# Mutating a minibinder against a bacterial NAD(P)-binding protein

The binder covered a patch of helices, short strands and loops on its target, a bacterial NAD(P)-binding domain-containing protein. That surface mixed nonpolar and charged side chains.

Target sequence: MTQHLHSQTTHRGPVLVLGGTGKTGRRIVTRLRERGIDTRVGSRSGSPAFDWDEPSGWNAVLAGMSAVYISYTPDLAVPAAKQAIRHLVERAKAQGVQHLVLLSGRGEPDAQACERIVQESGLDWTIVRASWFNQNFSEGDFLPLVLSGDITLPAGHVPEPFVDAEDIADVAVAALTETGHIGEVYEVTGPRLMTFDELASELSRATDRKISFVRVPANEFLQGFRQAGAPEDMIWLLDYLFSTILDGRNAQLCDGVERALGRPPKDFSDFANEVAASGLWSAAA

Starting binder sequence: MEELLEKLSPYYDNDFSDEKLEEIRKRIDEGRETGNFDEWKLAFSEYFFFVVRRVRAAYRRRKKK

This is the structural model for those sequences.
């Protein structure tokens, strides 16, 4: 047995990145292309287009791909996800795909059910179970809250080990391109537990602005969305993310980044410094 | 980014009228129907911010009683 087994062979076949315009997906696409790896983006804006709700287009997107990075939206816990993952896996296998890398979520039994579908597929597989992303606060629907200086959410006092999408992308690319990751479950977290109060404090420090967290009761938050006409599946998902996922089940650090990469994960403070330096959070001032 | 910030500015002043909400929801529906994903995402971010700001305003009023 040699000491170099895990990092000496690179995987060079074409890679499909589902969700390739999203937080993790675009970071993965960039890394693969910088390495000269033939990379296809699977997104609604792609060519050929990929849409989780339009299976008729999936074979065209999967054709000729040797590996697939799977990022499901909005969350693997929603009722439709298991069937969608099962269909995708069946199609991928039929198209000759050899390796699946699934982005999963920590502490989610229904996400673990999707993991089992991938694990039992007969294909090579790697699972990346992630905590909440640092990038929820630099990209997407929470960004306006940061810009406003008032982060109003129904998050309780349970801390979360926020993980950087750069680390998730590095783990996924290692799994897609190097030997030694087949059959691994990487539970990836950032290096420390943070409450939303602590997160707002870090944002305030990095931006030299007053950015406050305002904790509101979950029932009032959800009722506000109901009164604004939000569909029930959106209400369910919001409640799930803030009440179930943040009930204490995930309030511990895991070593997935270290196991996959041989290095510690990026700290939230470094993320916050980088984004503040880019000027992104200063646009509202 | 500049377009998003401009769309959000009325809600810093607590403009939460039902007419404004319906305008936002209509843009979400139009973006979805036409496949204009960029417009759909922009309108949805405005919707999310609108509702969160309205919840915050209501919560502050209730706490003052």
């Amino acid at each position: 047995m040699t000491q170099h087994l895990h990092s000496q062979t690179t995987h060079r076949g074409p890679v499909l990145v589902l969700g390739g315009t999203g937080k993790t997906g675009r970071r993965i696409v960039t890394r693969l292309r910088e390495r000269g790896i033939d990379t296809r983006v699977g997104s609604r804006s792609g060519s050929p287009a990929f849409d989780w709700d339009e299976p008729s287009g999936w074979n065209a997107v999967l054709a000729g791909m040797s590996a697939v990075y799977i990022s499901y939206t909005p969350d693997l816990a929603v009722p439709a996800a298991k069937q969608a993952i099962r269909h995708l896996v069946e199609r991928a296998k039929a198209q000759g795909v050899q390796h699946l890398v699934l982005l999963s979520g920590r502490g989610e039994p229904d996400a673990q059910a999707c993991e089992r579908i991938v694990q039992e597929s007969g294909l090579d597989w790697t699972i990346v179970r992630a905590s909440w992303f640092n990038q929820n606060f630099s990209e997407g629907d929470f960004l306006p809250l940061v810009l406003s200086g008032d982060i109003t959410l129904p998050a309780g006092h349970v801390p979360e080990p926020f993980v950087d999408a750069e680390d998730i992308a590095d783990v996924a690319v290692a799994a897609l391109t190097e030997t030694g990751h087949i059959g691994e479950v990487y539970e990836v977290t950032g290096p420390r537990l943070m409450t939303f109060d602590e997160l707002a404090s870090e944002l305030s420090r990095a931006t030299d602005r007053k950015i406050s967290f305002v904790r509101v009761p979950a029932n009032e938050f959800l009722q506000g969305f109901r009164q604004a006409g939000a569909p029930e599946d959106m209400i369910w998902l919001l409640d799930y993310l803030f009440s179930t996922i943040l009930d204490g089940r995930n309030a511990q650090l895991c070593d997935g980044v270290e196991r996959a990469l041989g290095r510690p994960p990026k700290d939230f403070s470094d993320f916050a410094n980088e984004v503040a330096a880019s000027g992104l959070w200063s646009a509202a001032a | 980014m500049e377009e998003l910030l401009e769309k959000l500015s009325p809600y810093y002043d607590n403009d939460f009228s039902d007419e404004k909400l319906e305008e936002i929801r209509k843009r979400i529906d139009e973006g979805r129907e036409t496949g204009n994903f960029d417009e759909w995402k922009l309108a949805f971010s405005e919707y999310f911010f609108f509702v969160v700001r309205r919840v915050r305003a209501a919560y502050r009023r209730r706490k003052k009683k």

The 65-residue binder had three helices, with the third lying across the patch. All structures and binding effects described here were computed, not measured in a laboratory. Each mutant was built from the best design so far and compared with it.

## 1. p.Val51Met and p.Tyr59Leu

In the binder's third helix, Val51 touched target Gly224, Phe225 and Ala228, while Tyr59 lay against Val214, Val216 and Pro217. The mutations were predicted to make binding far worse.

Met51 lost target Gly224, and Leu59 kept only Val216. Leucine probably covered less surface than the ring, though either mutation could have been responsible.

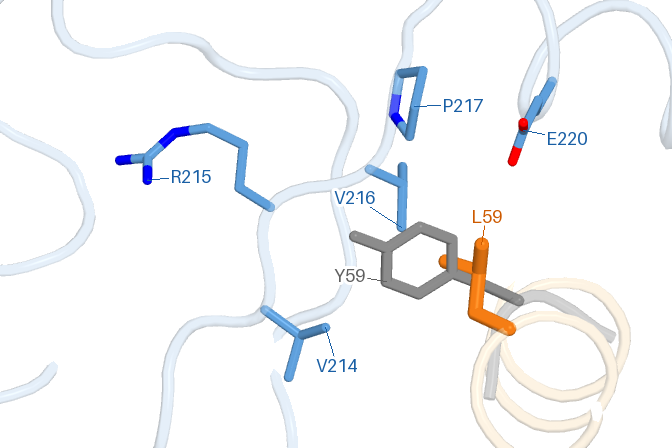
The p.Tyr59Leu site, with the old side chain gray, the new one orange and target residues, including Val214, Val216 and Pro217, blue. The close-ups each come from a single predicted structure, whose polar contacts are dashed; the text follows the consensus of the predictions, so the two can differ.

## 2. p.Tyr12Ile, p.Asn14Ser and p.Lys41Ile

First-helix Tyr12 touched target Ser148; the binder's loop residue Asn14 and third-helix Lys41 had no lasting partners. The modeled complex suggested much looser binding.

Ile12 kept target Ser148 and added Leu147, while the other two positions stayed unengaged. The contacts did not explain the loss.

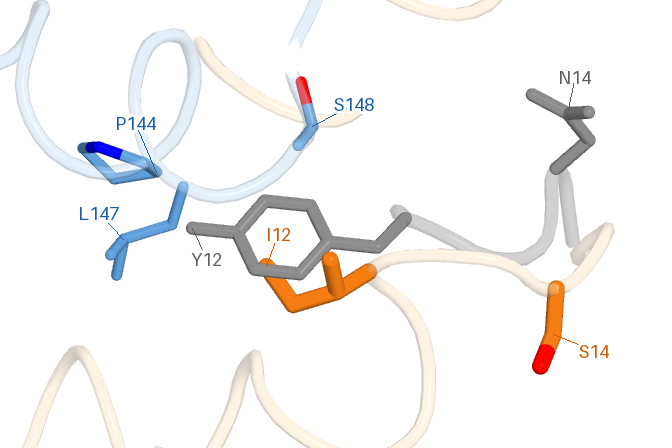
Mutations p.Tyr12Ile and p.Asn14Ser with target Pro144, Leu147 and Ser148, the old binder overlaid on the new pose.

## 3. p.Glu2Phe, p.Tyr47Phe and p.Val55Ile

Binder Glu2 had no stable contact. Third-helix Tyr47 touched target Phe225 and Ala228 and hydrogen-bonded to the backbone of Ala228 and Ala230; binder Val55 met target Phe221. With these mutations in place, predicted affinity roughly held, and the starting design was retained.

Phe47 lay against target Ala228, Ala230 and Met234, Ile55 added target Gly224 and Phe225, and Phe2 found no partner. The tyrosine's hydrogen bonds seemed dispensable, or were offset by new contacts.

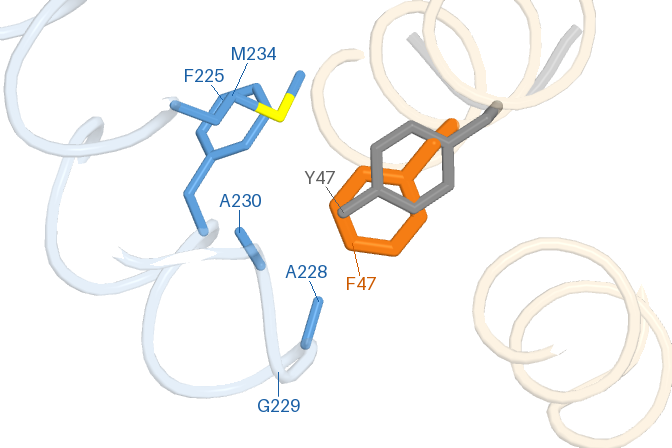
The p.Tyr47Phe site beside target Ala228, Ala230 and Met234.

## 4. p.Met1Phe, p.Val51Tyr and p.Arg62Lys

The binder's terminal Met1 touched target Leu280, Val51 faced target Gly224 and Phe225, and third-helix Arg62 formed a salt bridge with target Glu220. The mutant was predicted to bind far worse.

It could not be placed reliably on the target. Tyrosine may have been too bulky for the valine's space.

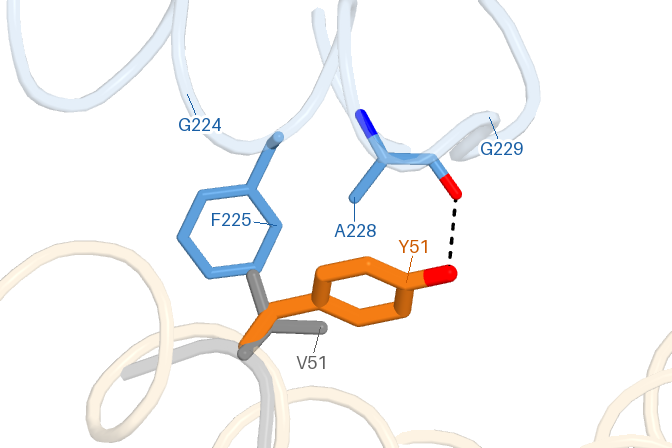
The p.Val51Tyr site with target Gly224, Phe225 and Ala228.

## 5. p.Tyr47Trp, p.Phe48Met and p.Val51Thr

Midway along the third helix, Phe48 contacted target Asp141, Phe142 and Phe225; binder Tyr47 and Val51 also touched Phe225. Modeling pointed to much looser binding than for the best design so far.

Trp47 added target Met234, but Met48 kept only target Phe225 and Thr51 lost target Gly224. Binder Ser45 also lost its hydrogen bond to target Asp141. Removing a ring and adding a hydroxyl plausibly weakened the nonpolar center.

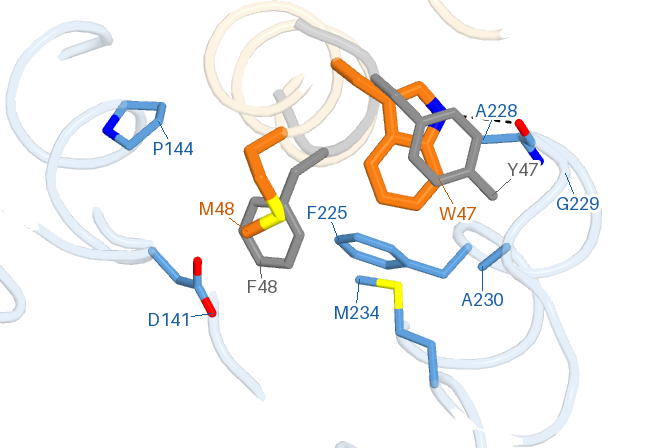
Mutations p.Tyr47Trp and p.Phe48Met near target Asp141, Phe225 and Met234.

## 6. p.Leu8Ile and p.Val52Glu

First-helix Leu8 touched target Pro144, and third-helix Val52 nestled among target Leu145, Thr152, Phe221 and Phe225. Once both mutations were introduced, computed affinity fell sharply.

No dependable pose emerged. The likelier cause was Glu52, since burying a charge among nonpolar groups strips away its water without compensation.

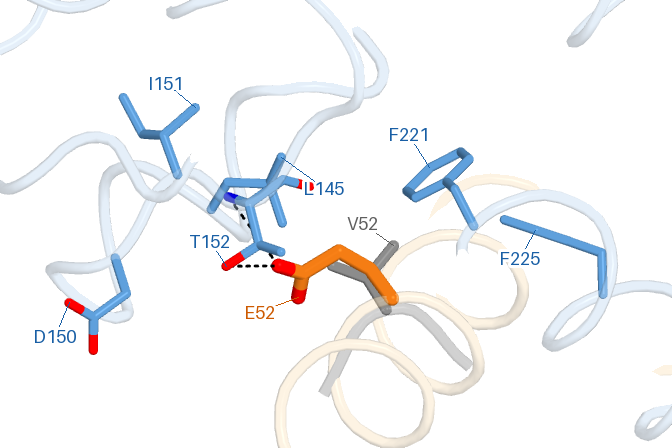
The p.Val52Glu site among target Leu145, Thr152, Phe221 and Phe225.

## 7. p.Tyr12Pro, p.Tyr47Lys and p.Arg62Thr

Binder Tyr12, Tyr47 and Arg62 engaged the target around Ser148, Ala228 and Glu220, respectively. These mutations made predicted binding far worse.

The pose was too uncertain to assign contacts. Proline may have disrupted the first helix, lysine brought charge to a nonpolar patch, and threonine could not form a salt bridge.

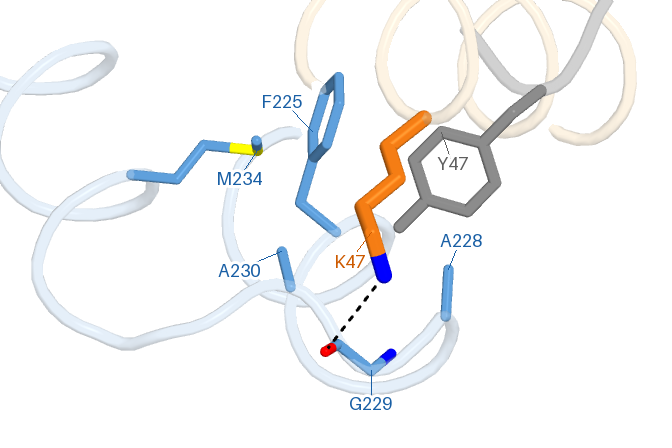
The p.Tyr47Lys site with target Phe225, Ala228 and Ala230.

## 8. p.Leu21Val, p.Phe48Ala and p.Arg54Ala

Second-helix Leu21 touched target Ala228, Phe48 met target Phe142 and Phe225, and third-helix Arg54 grazed target Gly224, Gln227 and Ala228. The model suggested greatly loosened binding.

It gave no trustworthy placement. Alanine at position 48 probably left a cavity where the ring had been, though its effect was not isolated.

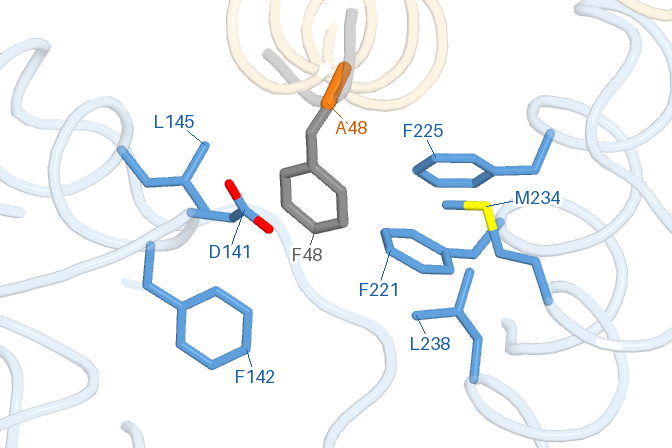
The p.Phe48Ala site with target Phe142, Phe225 and Leu238, the mutant overlaid on the earlier design's pose.

## 9. p.Leu5Phe, p.Tyr47Val and p.Phe48Leu

First-helix Leu5 rested on target Leu147 and Ala283, while binder Tyr47 and Phe48 shared target Phe225. With these replacements, expected affinity dropped steeply.

The binder's position was unresolved. Leucine, like methionine and alanine before it, may have been a poor substitute for the flat ring of Phe48.

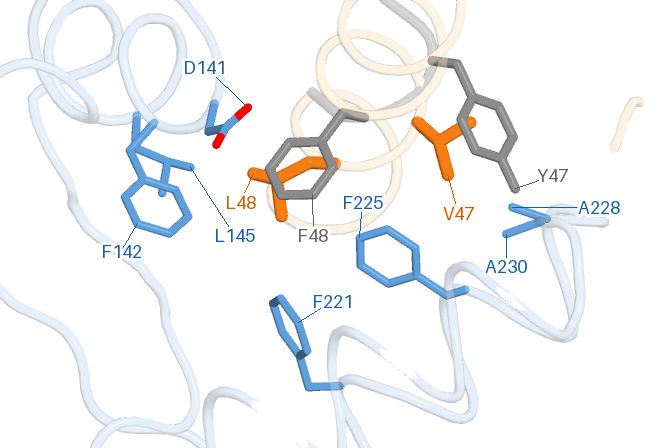
Mutations p.Phe48Leu and p.Tyr47Val with target Phe142, Phe225 and Ala228.

## 10. p.Leu21His and p.Arg56Ile

Binder Leu21 touched target Ala228; third-helix Arg56 lay against target Thr152 and formed a salt bridge with Asp150. The prediction for this pair was far weaker binding.

No reliable complex was obtained. Isoleucine cannot pair with aspartate, which may have mattered, as may the more polar histidine.

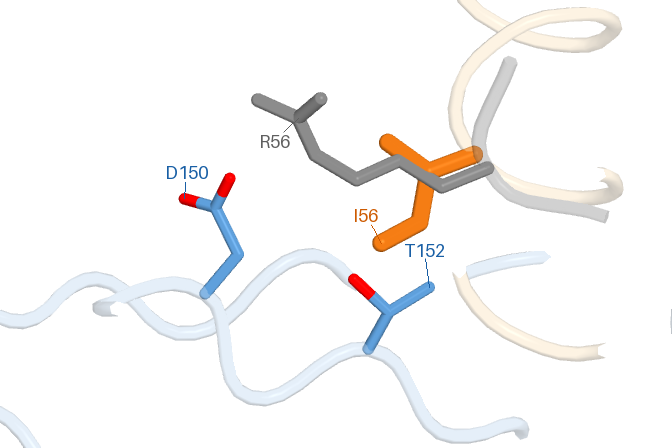
The p.Arg56Ile site with target Asp150 and Thr152.

## 11. p.Leu5Ser and p.Leu21Ala

Binder Leu5 contacted target Leu147 and Ala283, and Leu21 contacted target Ala228. The modeled complex indicated a much looser association.

Ser5 only brushed target Leu147. Ala21 still reached target Ala228, although binder Val51 no longer did. Shrinking both leucines perhaps cost nonpolar packing at the interface and within the binder.

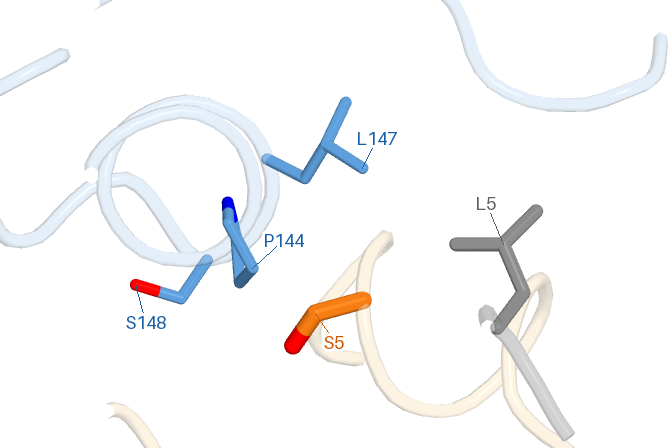
The p.Leu5Ser site with target Pro144, Leu147 and Ser148, the old binder overlaid on the new pose.

## 12. p.Phe37Lys, p.Arg54Lys and p.Tyr59Lys

Along the third helix, Phe37 touched target Arg44, Arg54 skimmed the surface, and Tyr59 covered target Val214, Val216 and Pro217. When the lysines went in, predicted affinity fell heavily.

Lys37 kept target Arg44 and gained a salt bridge to Asp53, Lys54 had no steady partner, and Lys59 lost target Pro217. As in mutant 1, removing the ring at position 59 was a plausible cause.

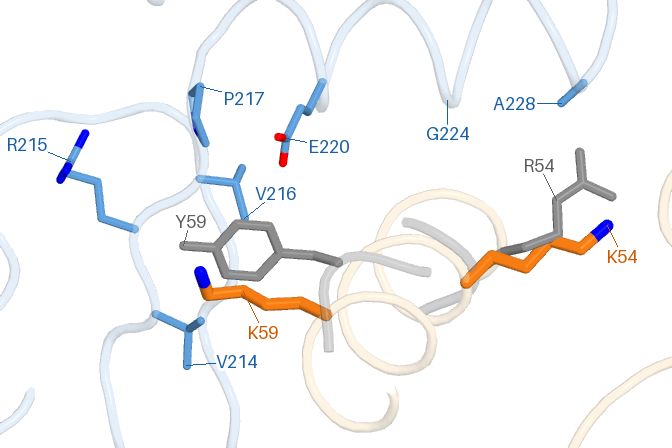
Mutations p.Tyr59Lys and p.Arg54Lys with target Val214, Val216, Pro217 and Gly224.

## 13. p.Phe37Lys, p.Phe44Met and p.Tyr47Leu

Binder Phe37 touched target Arg44, third-helix Phe44 met target Asp141 and Met234, and Tyr47 hydrogen-bonded to the target backbone. Together the mutations were predicted to improve binding, and all three were carried forward.

Lys37 formed salt bridges with target Asp51 and Asp53, Met44 lay against target Pro231 and Met234, and Leu47 touched target Ala230. Binder Asp38 and Arg32 gained salt bridges to target Arg44 and Asp233, respectively. Better charge pairing probably helped, but no mutation could be credited alone, and Lys37 had also appeared in the unfavorable mutant 12.

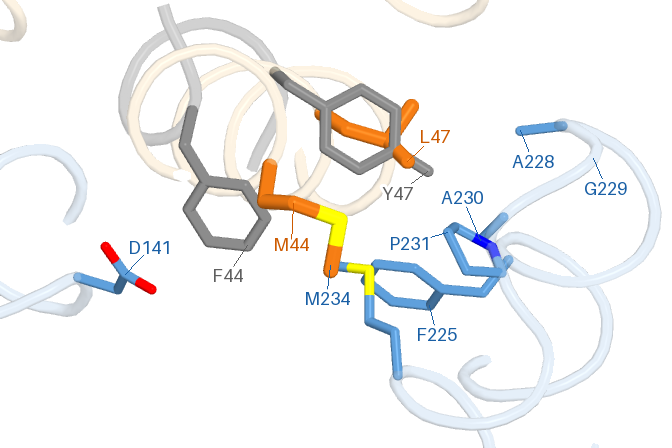
Mutations p.Tyr47Leu and p.Phe44Met near target Ala230, Pro231 and Met234.

## 14. p.Lys26Gln and p.Arg53Lys

Second-helix Lys26 had no lasting target contact, and third-helix Arg53 only grazed target Ser148. Modeling suggested tighter binding than for mutant 13, so both mutations joined the best design so far.

Neither new residue steadily engaged the target, and binder Phe49 lost target Leu145. The contacts left this gain unexplained.

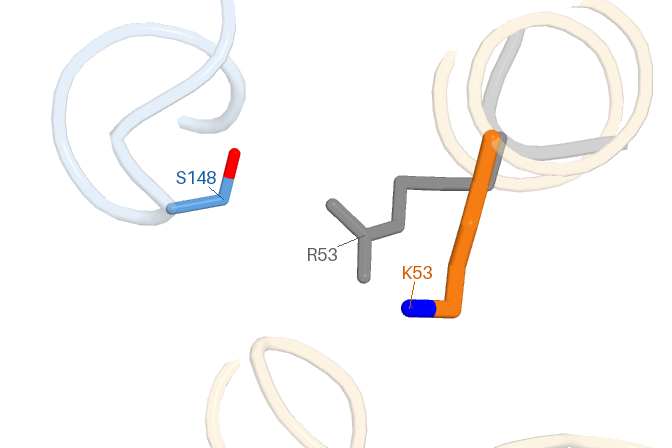
The p.Arg53Lys site with target Ser148.

## 15. p.Val51Trp and p.Arg56Asn

Binder Val51 touched target Gly224 and Phe225; Arg56 made a salt bridge to target Asp150 and a hydrogen bond to Thr152. With both replaced, computed affinity fell far below that of mutant 14.

Trp51 added target Ala228 and Phe221, hydrogen-bonding to the latter's backbone. Asn56 kept its hydrogen bond but lost the salt bridge. The missing charge or tryptophan's bulk apparently outweighed the added contacts.

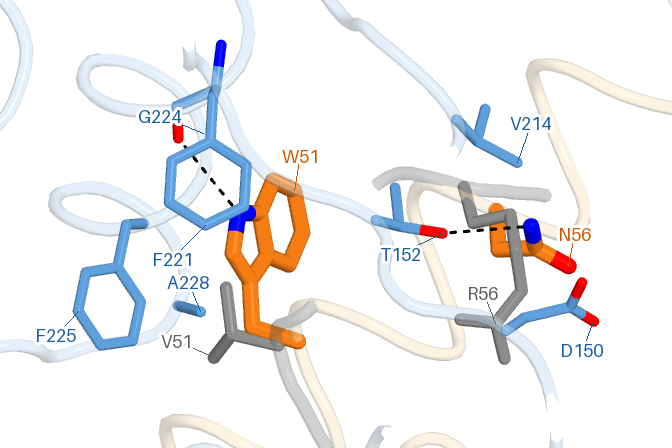
Mutations p.Val51Trp and p.Arg56Asn with target Asp150, Thr152, Phe221 and Phe225.

## What the predictions favored

The best design overall was mutant 14, carrying p.Lys26Gln, p.Phe37Lys, p.Phe44Met, p.Tyr47Leu and p.Arg53Lys. It was predicted to bind better than the start, with a confidently modeled interface.

Final binder sequence: MEELLEKLSPYYDNDFSDEKLEEIRQRIDEGRETGNKDEWKLAMSELFFFVVKRVRAAYRRRKKK

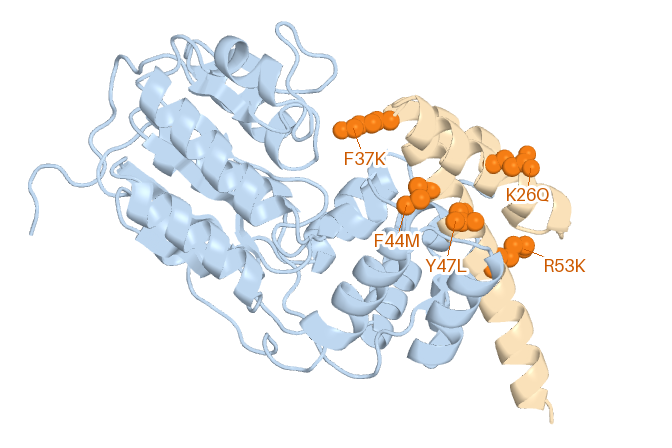
The final complex, with the target pale blue, the binder pale orange and side chains that differ from the start as orange spheres.

The predictions favored a third helix with a nonpolar center: aromatic Phe48 and compact Val51 and Val52 around target Phe225, with the ring of Tyr59 farther along over target Val214, Val216 and Pro217. Positions 44 and 47 accommodated methionine and leucine. Around this center they favored complementary charges, pairing binder Arg56 with target Asp150, Arg62 with Glu220, Arg32 with Asp233, Asp38 with Arg44, and Lys37 with Asp51 and Asp53.

They disfavored mutants that removed the ring at binder position 48 or 59, put bulk or polarity at 51, buried a charge at 52, gave up the Arg56 salt bridge, or shrank Leu5 and Leu21. Because mutations always came in groups, each of these preferences remained an inference.